# An antibody Fv against the helical face of Paenibacillus HPr

The binder covers a patch of the Paenibacillus HPr family phosphocarrier protein where helices meet a strand, mixing hydrophobic and small polar side chains with lysine and arginine. All structures and binding outcomes here come from computer prediction, not experiment.

Target: MEKQFTIKNPQGIHARPAGAIMKKATEYANAQIMLEFNGRKVSAKSITGVLTLGMKAGDIITVSAEGDQAAEAIDAVGAVLETVLD

Starting Fv: VH: EVQLVESGAEVKKPGASVKVSCKASGYTFTDSLMHWVRQAPGQRLEWMGWINPRNGETKYSQKFQDRVTITRDTSASTAYMELSSLRSEDTAIYYCARIGVYVTEKGTYDSKDALDYWGQGTLVTVSS VL: QSALTQPASVSGSPGQSITISCTGTSSDVDLVGYFSWFQQHPGKAPKLMLYDVKPASSGVSSRFSGSKSGNTASLTISGLQAEDEADYYCSSIAYDLPYVFGGGTKLTVL

Here is the predicted structure of the unmutated complex.
């Protein structure tokens, strides 16, 4: 199960938006949530993975999930990706 | 294979600054955060900060944020930690350490958020 | 104010199993649920033994195993050997990104 989202932060995903992504993802304890960009797929619960993914403003990111509440987890994490937080 | 090689031991006086280098090899330097961790004699490990080599972003420990600067030179695959206004309690071994990364069988890139390779440590002695 | 609490020391006899605990204890408790364990012999850099609950590499003995329940991670060493005598540190990443170490546990093999 997956959906695509567009990065809205003008400066891309730095420590603060990356932390917000991780915080939202960890609310879904029984879901495995992944972010995919440019052939790299990282756990949304891994702050280092999120930071090194290289997401910039306008990039299209695929969010996928498996487990409990997977559809809800995708939408919640995707909403954070599209939020401006600097 | 993966290696982190730090610069040699330093002896400094109180009030001086020290800059320790950490040269990385055996992996793509910009794919992994580089951390700095120190350990005073007989004491626990203390995290000092990290740098994202891809863009230079840093996060510092609250304890050190007023005195530490972490930088990198991507063309040299080298990270640097500079600690200013040295005091005798800054006598410690300073380590660099990277976050582990690997490619899965599906070709996906994974990060374990774990410090899997460490430099050999740099002894900094602060004495009058 | 440590975010991770470990016992100061543990001891065991050769051949026994021992367990070292690591518990998140502060209002910074939004730790990422991934704990790591490091072994450090005197004069040496720390060595990563476990990430999450898995061995860090094929070079780490299967005698080292991990578990996690809630905010507590545990390192178990089975078949205790003299060379296991060392300091052991747990670690995690806290929300808002500082890396966190526990205070360390000295393991003595008697």
């Amino acid at each position: 199960m997956e959906k695509q989202f567009t990065i809205k932060n003008p400066q891309g995903i730095h420590a603060r938006p990356a932390g917000a992504i991780m915080k939202k993802a960890t609310e879904y304890a029984n879901a495995q949530i992944m972010l995919e960009f440019n052939g790299r797929k990282v756990s949304a619960k891994s702050i280092t993975g999120v930071l090194t993914l290289g997401m910039k403003a306008g990039d299209i990111i695929t969010v996928s999930a498996e487990g409990d509440q997977a559809a809800e987890a995708i939408d919640a994490v995707g909403a954070v990706l599209e939020t401006v937080l600097d | 294979e993966v290696q982190l090689v730090e610069s040699g031991a330093e002896v400094k006086k109180p009030g001086a600054s020290v800059k320790v280098s950490c040269k990385a090899s055996g992996y793509t330097f910009t794919d992994s955060l580089m951390h700095w961790v120190r350990q005073a004699p007989g004491q626990r490990l203390e995290w000092m900060g990290w740098i994202n080599p891809r863009n230079g972003e840093t996060k510092y420990s609250q304890k050190f944020q007023d005195r530490v600067t972490i930088t990198r030179d991507t063309s040299a695959s080298t990270a640097y930690m500079e600690l200013s206004s040295l005091r005798s309690e800054d006598t410690a071994i300073y380590y660099c350490a990277r976050i582990g990364v690997y490619v899965t069988e599906k070709g996906t890139y994974d990060s374990k958020d774990a410090l899997d390779y460490w430099g050999q440590g740099t002894l900094v002695t602060v004495s009058s | 104010q440590s975010a991770l609490t470990q016992p100061a020391s543990v001891s065991g006899s050769p051949g026994q199993s021992i367990t070292i605990s690591c518990t998140g204890t502060s209002s910074d408790v939004d730790l990422v649920g991934y704990f790591s364990w490091f072994q450090q012999h005197p004069g040496k850099a720390p060595k990563l033994m476990l990430y999450d609950v898995k061995p860090a590499s094929s070079g780490v003995s299967s005698r080292f195993s991990g578990s996690k329940s809630g905010n507590t991670a545990s390192l178990t060493i089975s078949g205790l050997q003299a060379e296991d005598e060392a300091d052991y540190y747990c670690s995690s990443i806290a929300y808002d990104l500082p890396y966190v170490f526990g205070g360390g546990t000295k393991l003595t093999v008697l």

Numbering is sequential along each chain. Binder residues are marked VH or VL, and unmarked residues are the target's. Each trial is made on, and compared with, the template, meaning the best design so far.

## The helices around A15 and T48

Trial 1, VH D31L/G107F/D113P, is predicted to diminish binding sharply. In the template, VH D31 forms a salt bridge with R40, and VH D113 hydrogen-bonds to S46 and T48. Neither leucine nor proline offers a carboxylate, a plausible cause, though the variant has no reliable pose to inspect.

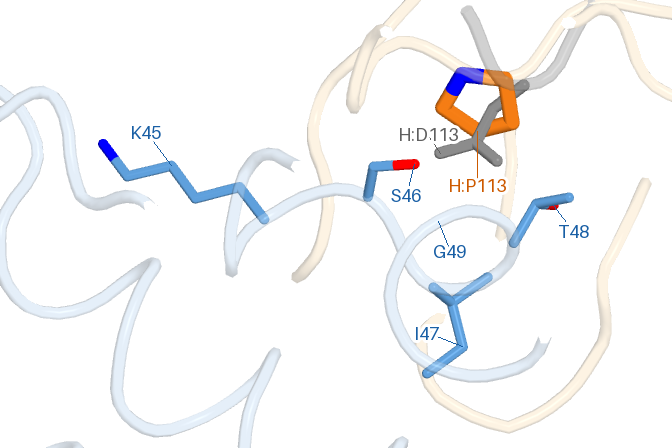
VH D113P overlaid on the earlier pose near S46 and T48, with the old side chain gray, the new orange and target residues blue. The close-ups each come from a single predicted structure, whose polar contacts are dashed; the text counts only contacts that most of the models share.

With VH L33M and VL L97W in trial 2, computed binding goes down. The leucines lie against T48 and against A15, I47 and L51, respectively. Longer or bulkier replacements may crowd these helices, but the pose is uncertain.

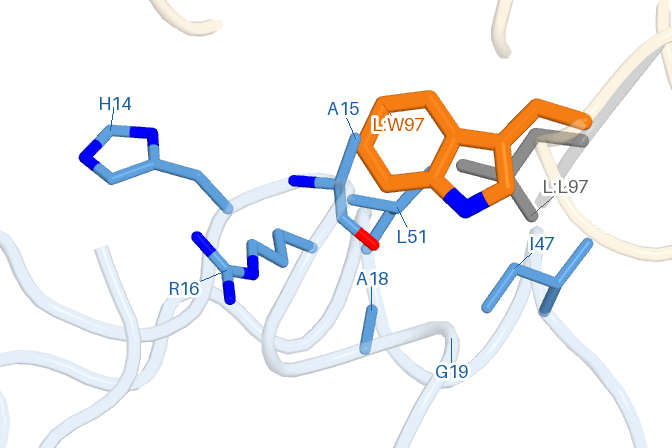
VL L97W overlaid on the earlier pose near A15, I47 and L51.

Trial 3, VH L33F/N55H/E57L, weakens the modelled interaction, again without a trustworthy pose. Leucine cannot reproduce the hydrogen bond from VH E57 to the A15 backbone, and phenylalanine may fit poorly beside T48.

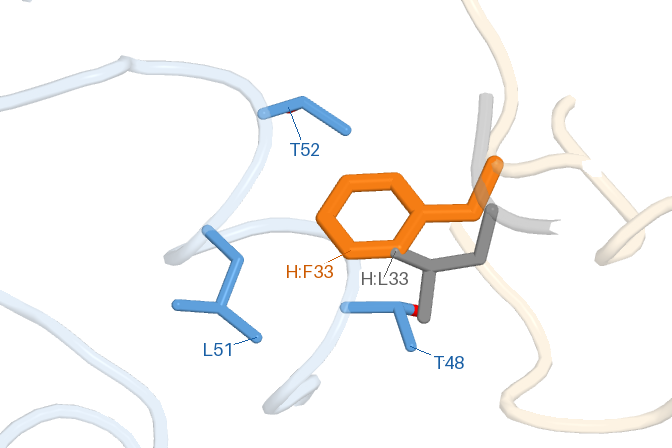
VH L33F with T48, L51 and T52.

VH E57Q and VL Y95I/L97I, trial 4, are predicted to be damaging. The glutamine loses the A15 backbone bond, VL I95 trades K23 for R16, and VL I97 leaves the hydrophobic patch that leucine covers.

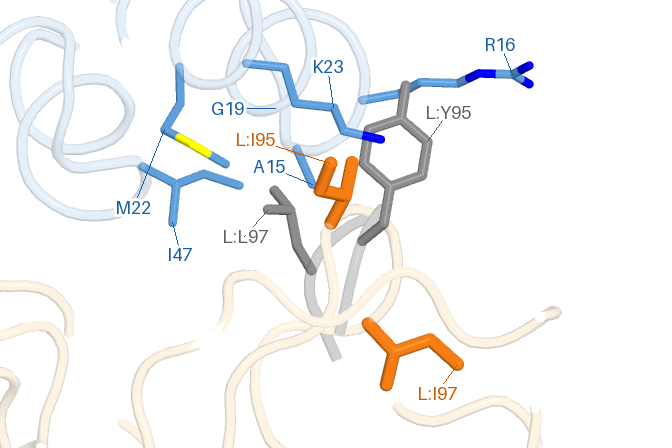
VL Y95I/L97I near A15, R16, G19 and K23, with the old binder overlaid on the new pose.

In trial 5, VH L33H/E57H, the modelled interface deteriorates. Polar rings replace the leucine at T48 and the glutamate at A15, but no dependable pose shows which matters.

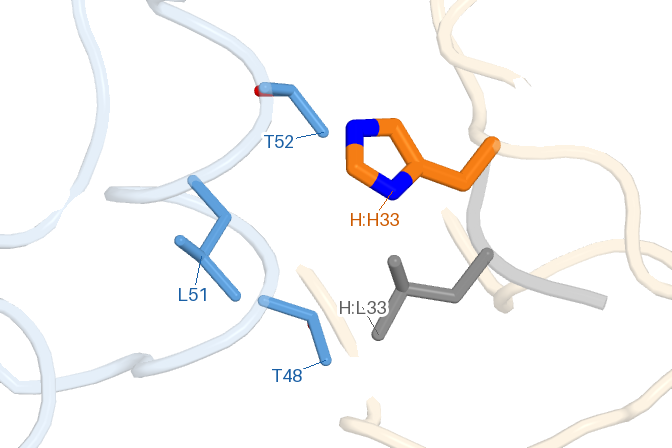
VH L33H with T48, L51 and T52.

Trial 6 pairs VH E57F with VL Y34V, and computed binding goes down. Phenylalanine still meets H14 but cannot hydrogen-bond to A15, while VL position 34 has no lasting contact either way. The lost bond is the likelier explanation.

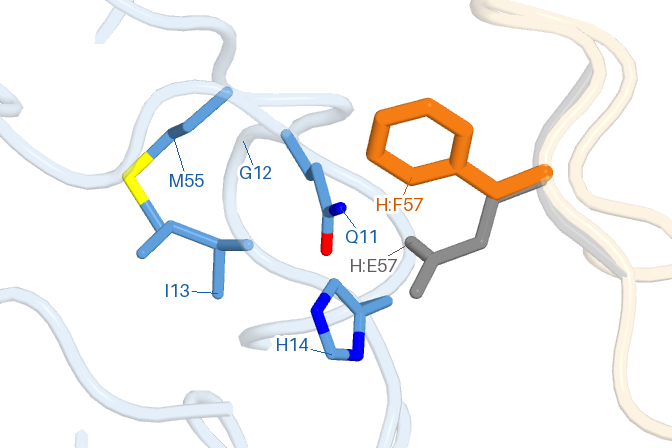
VH E57F near I13 and H14, with the old binder overlaid on the new pose.

Trial 7, VH E105S/T108I with VL L97A, is predicted to boost binding and becomes the template. VL A97 retains only I47, VH I108 rests against K41 as threonine does, and VH position 105 stays off the target. VH S111 gains a hydrogen bond to T48, and VH D113 nestles against it. The smaller alanine may let the loops settle, though no edit is tested alone.

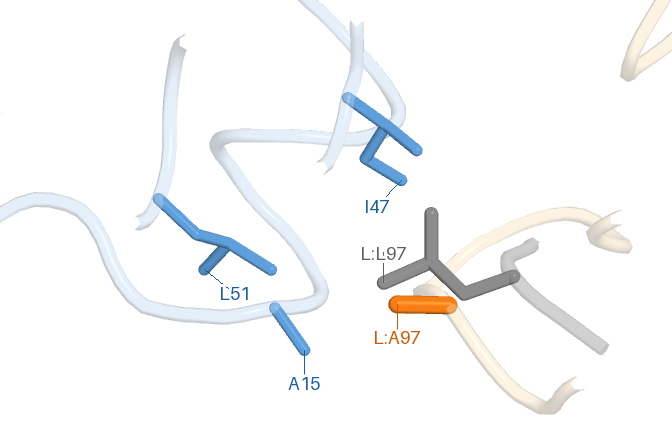
VL L97A with A15, I47 and L51.

## The rim and the strand around K41

VH S32H/R54L with VL Y34S, trial 8, is predicted to be tolerated, with binding about unchanged, and is not kept. Removing VH R54 relieves a like-charge pairing with R40 but sacrifices a bond to the T52 backbone, effects that may cancel. The other edits give up only glancing contacts.

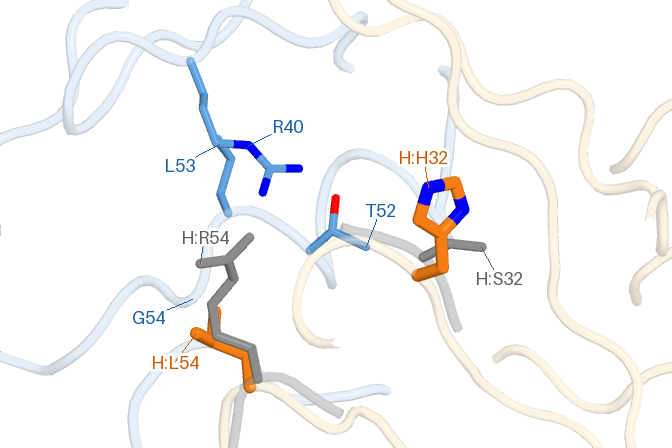
VH R54L/S32H with R40, T52, L53 and G54.

With VL F35V/P98T in trial 9, the modelled interface improves, and both edits carry forward. Neither position holds the target before or after, so the effect is presumably indirect, through loop shape. VL Y34 now reaches S46, VL Y95 moves from G19 to M22, and VL A97 from I47 to A15.

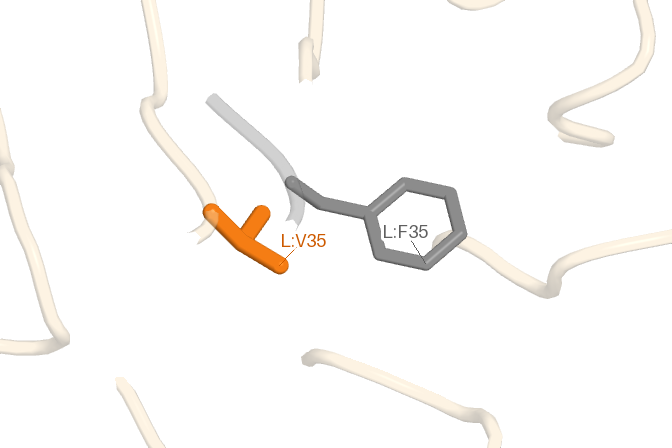
VL F35V, with no target residue close enough to draw.

Trial 10 combines VH D110E/K112N with VL V29D/V32T. Computed binding goes up greatly, making this the template. The longer VH E110 reaches K41, and VH Y109 gains a backbone-to-backbone bond with G39. VH N112 skims S46, T48 and G49, VL T32 loosens contact with T26, and VL D29 stays clear. Elsewhere, VH I108 moves from K41 to G39 and VH S111 releases its bond to T48. The added negative charge may suit this basic surface, though the credit is shared.

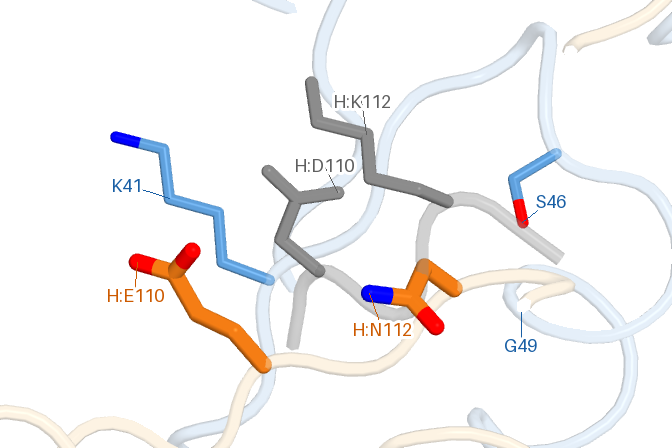
VH K112N/D110E near K41, S46 and G49, with the old binder overlaid on the new pose.

## The contacts from S43 to T52

In trial 11, VH L33Y/S111N with VL Y34D, the modelled interaction gets much weaker. In this template VL Y34 hydrogen-bonds to S43 and lies along K45 and S46, all of which the short aspartate loses. VH N111 exchanges the T52 hydrogen bond for a backbone bond to S46, and VH Y33 leaves T48.

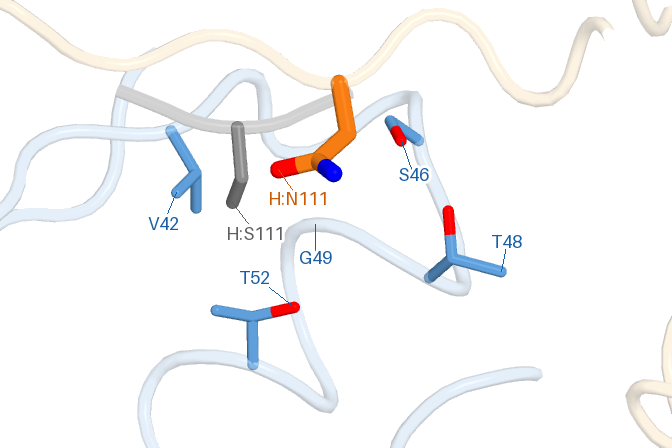
VH S111N with S46, G49 and T52.

Trial 12, VH Y109R with VL Y34R/I93K, is predicted to be very damaging. The pose shifts, and VH R109 sits beside R40, where repulsion is likely. VL R34 loses S43 but bonds to the K45 backbone, while VL K93 puts a charge against hydrophobic I47. A new salt bridge from VH K106 to E66 does not compensate.

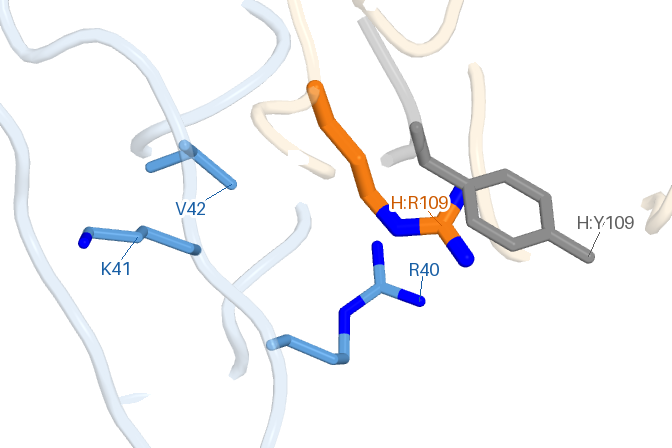
VH Y109R near R40, K41 and V42, with the old binder overlaid on the new pose.

Computed binding under VH R54W and VL T32M/Y95L/A97I, trial 13, goes down steeply. Tryptophan loses the T52 backbone bond, and VL L95 gives up M22 and the tyrosine's hydrogen bond to T26. VL M32 makes no lasting contact. VL I97 adds A15, but the pose shifts and VH Y109 loses G39, suggesting that extra hydrophobic contact is a poor trade for these polar links.

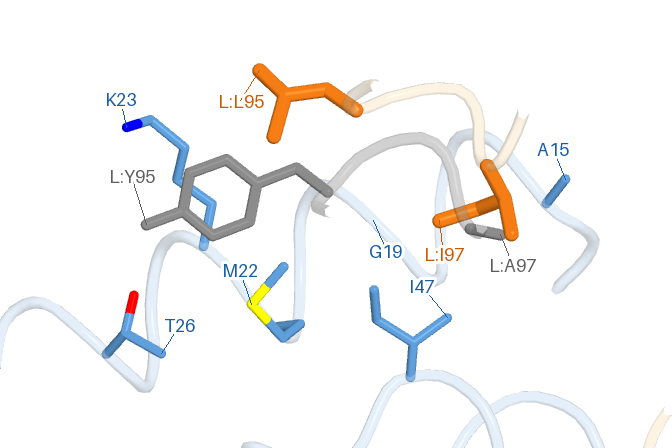
VL Y95L/A97I with A15, M22, K23, T26 and I47.

Trial 14, VH S32V/R54V/E110D with VL Y34N, makes the modelled interface deteriorate badly. Both valines merely graze T52, VH D110 falls short of K41, and VL N34 loses S43 as the pose shifts. Since trial 8 tolerates losing VH R54 on an earlier template, the other losses may matter more.

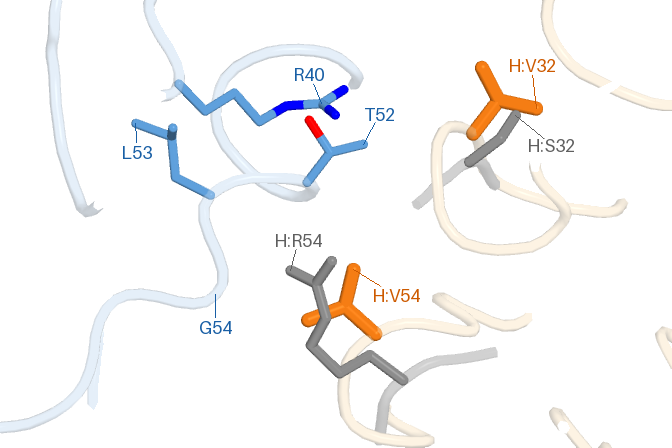
VH R54V/S32V with R40, T52 and G54.

## The helix at M22 and its neighbors

VL G33F/I93V, trial 15, is predicted to diminish binding greatly. The shorter valine no longer reaches I47, and phenylalanine finds no stable partner. VL Y34 also loses its S43 bond, perhaps because replacing the adjacent glycine reshapes the loop.

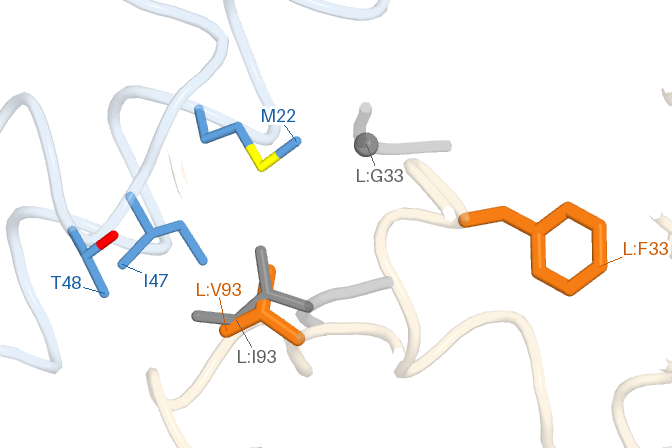
VL I93V/G33F with M22, I47 and T48.

Trial 16 makes VH D31S and VL Y95D/A97S, and the modelled interaction gets far weaker. VL D95 gains a salt bridge with K23 but loses M22 and T26. VL S97 leaves I47 to bond with the A15 backbone, and VH S31 swaps the R40 salt bridge for a backbone bond. The new polar contacts apparently cannot replace the old fit.

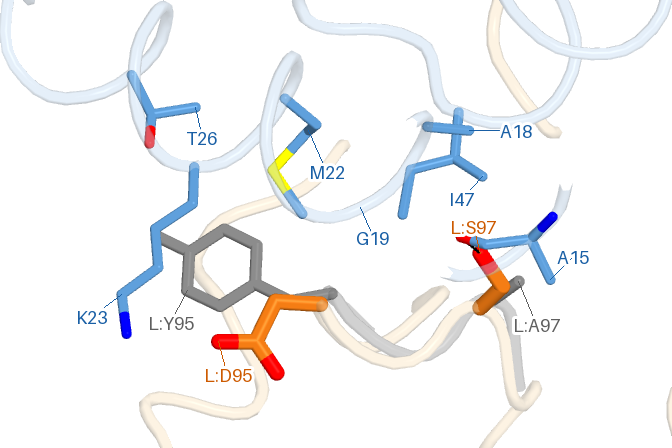
VL Y95D/A97S with A15, M22, K23, T26 and I47.

With VH V103L/N112P and VL T32I in trial 17, computed binding goes down a long way. VL I32 sits more firmly against T26, VH position 103 stays off the target, and VH P112 loses only faint contacts. These local changes explain little, though proline may distort CDR-H3, since VH Y109 loses its G39 bond.

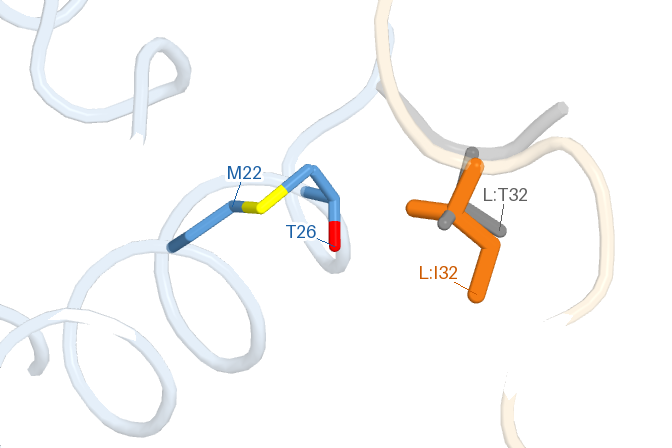
VL T32I with M22 and T26.

Trial 18, VH I99V/G107R with VL Y34E/Y51F, is predicted to be severely damaging. VH V99 keeps T48, but VL E34 abandons S43, K45 and S46 for M22. VH R107 and VL F51 lose light contacts with G39 and S46, and the VH Y109 bond to G39 again disappears. The losses along the strand edge probably contribute.

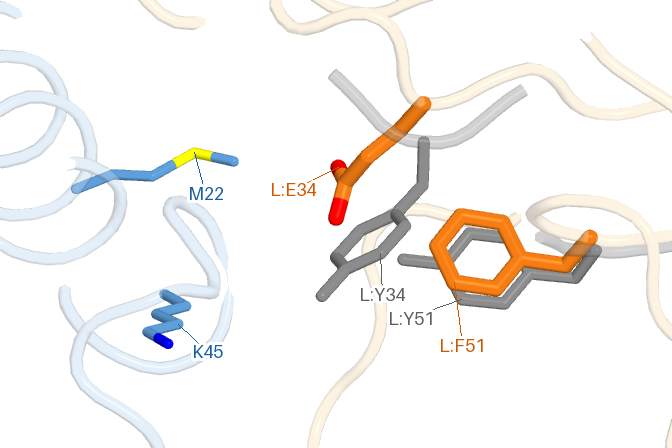
VL Y34E/Y51F near M22 and K45, with the old binder overlaid on the new pose.

## What the target wants

The best design comes from trial 10, carrying VH E105S/T108I/D110E/K112N and VL V29D/V32T/F35V/L97A/P98T. Its predicted binding is far stronger than the starting Fv's, and its modelled interface is confident.

Final Fv: VH: EVQLVESGAEVKKPGASVKVSCKASGYTFTDSLMHWVRQAPGQRLEWMGWINPRNGETKYSQKFQDRVTITRDTSASTAYMELSSLRSEDTAIYYCARIGVYVTSKGIYESNDALDYWGQGTLVTVSS VL: QSALTQPASVSGSPGQSITISCTGTSSDDDLTGYVSWFQQHPGKAPKLMLYDVKPASSGVSSRFSGSKSGNTASLTISGLQAEDEADYYCSSIAYDATYVFGGGTKLTVL

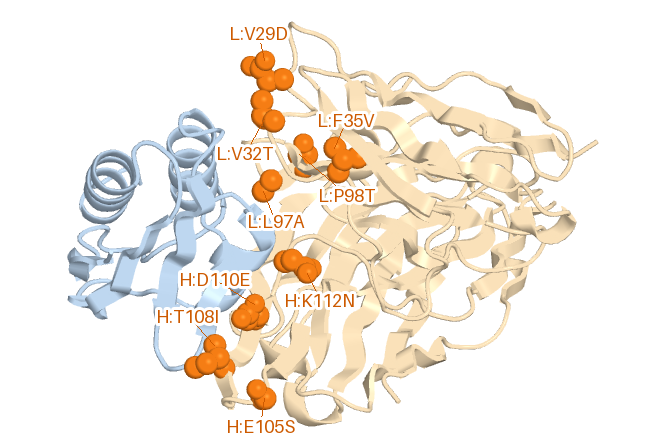
The final complex, target pale blue and binder pale orange, with side chains changed from the start as orange spheres.

Because edits always come in groups, single-position preferences are inferences. The predictions favor acidic side chains at VH D31 for R40, VH E110 for K41, VH E57 for the A15 backbone and VH D113 for S46 and T48. They favor a small hydroxyl at VH S111 for T52, and tyrosines that combine packing with hydrogen bonding: VL Y34 at S43, VL Y95 at M22 and T26, and VH Y109 along G39 to K41.

Around I47, T48 and L51, the favored side chains are aliphatic: VH L33, VH I99, VL I93 and a small VL A97. VH W50 and VH N52, which also hold L51, remain untested. The predictions argue against rings at VH position 33, bulk at VL position 97, proline at VH positions 112 and 113, and added positive charge near R40 or I47.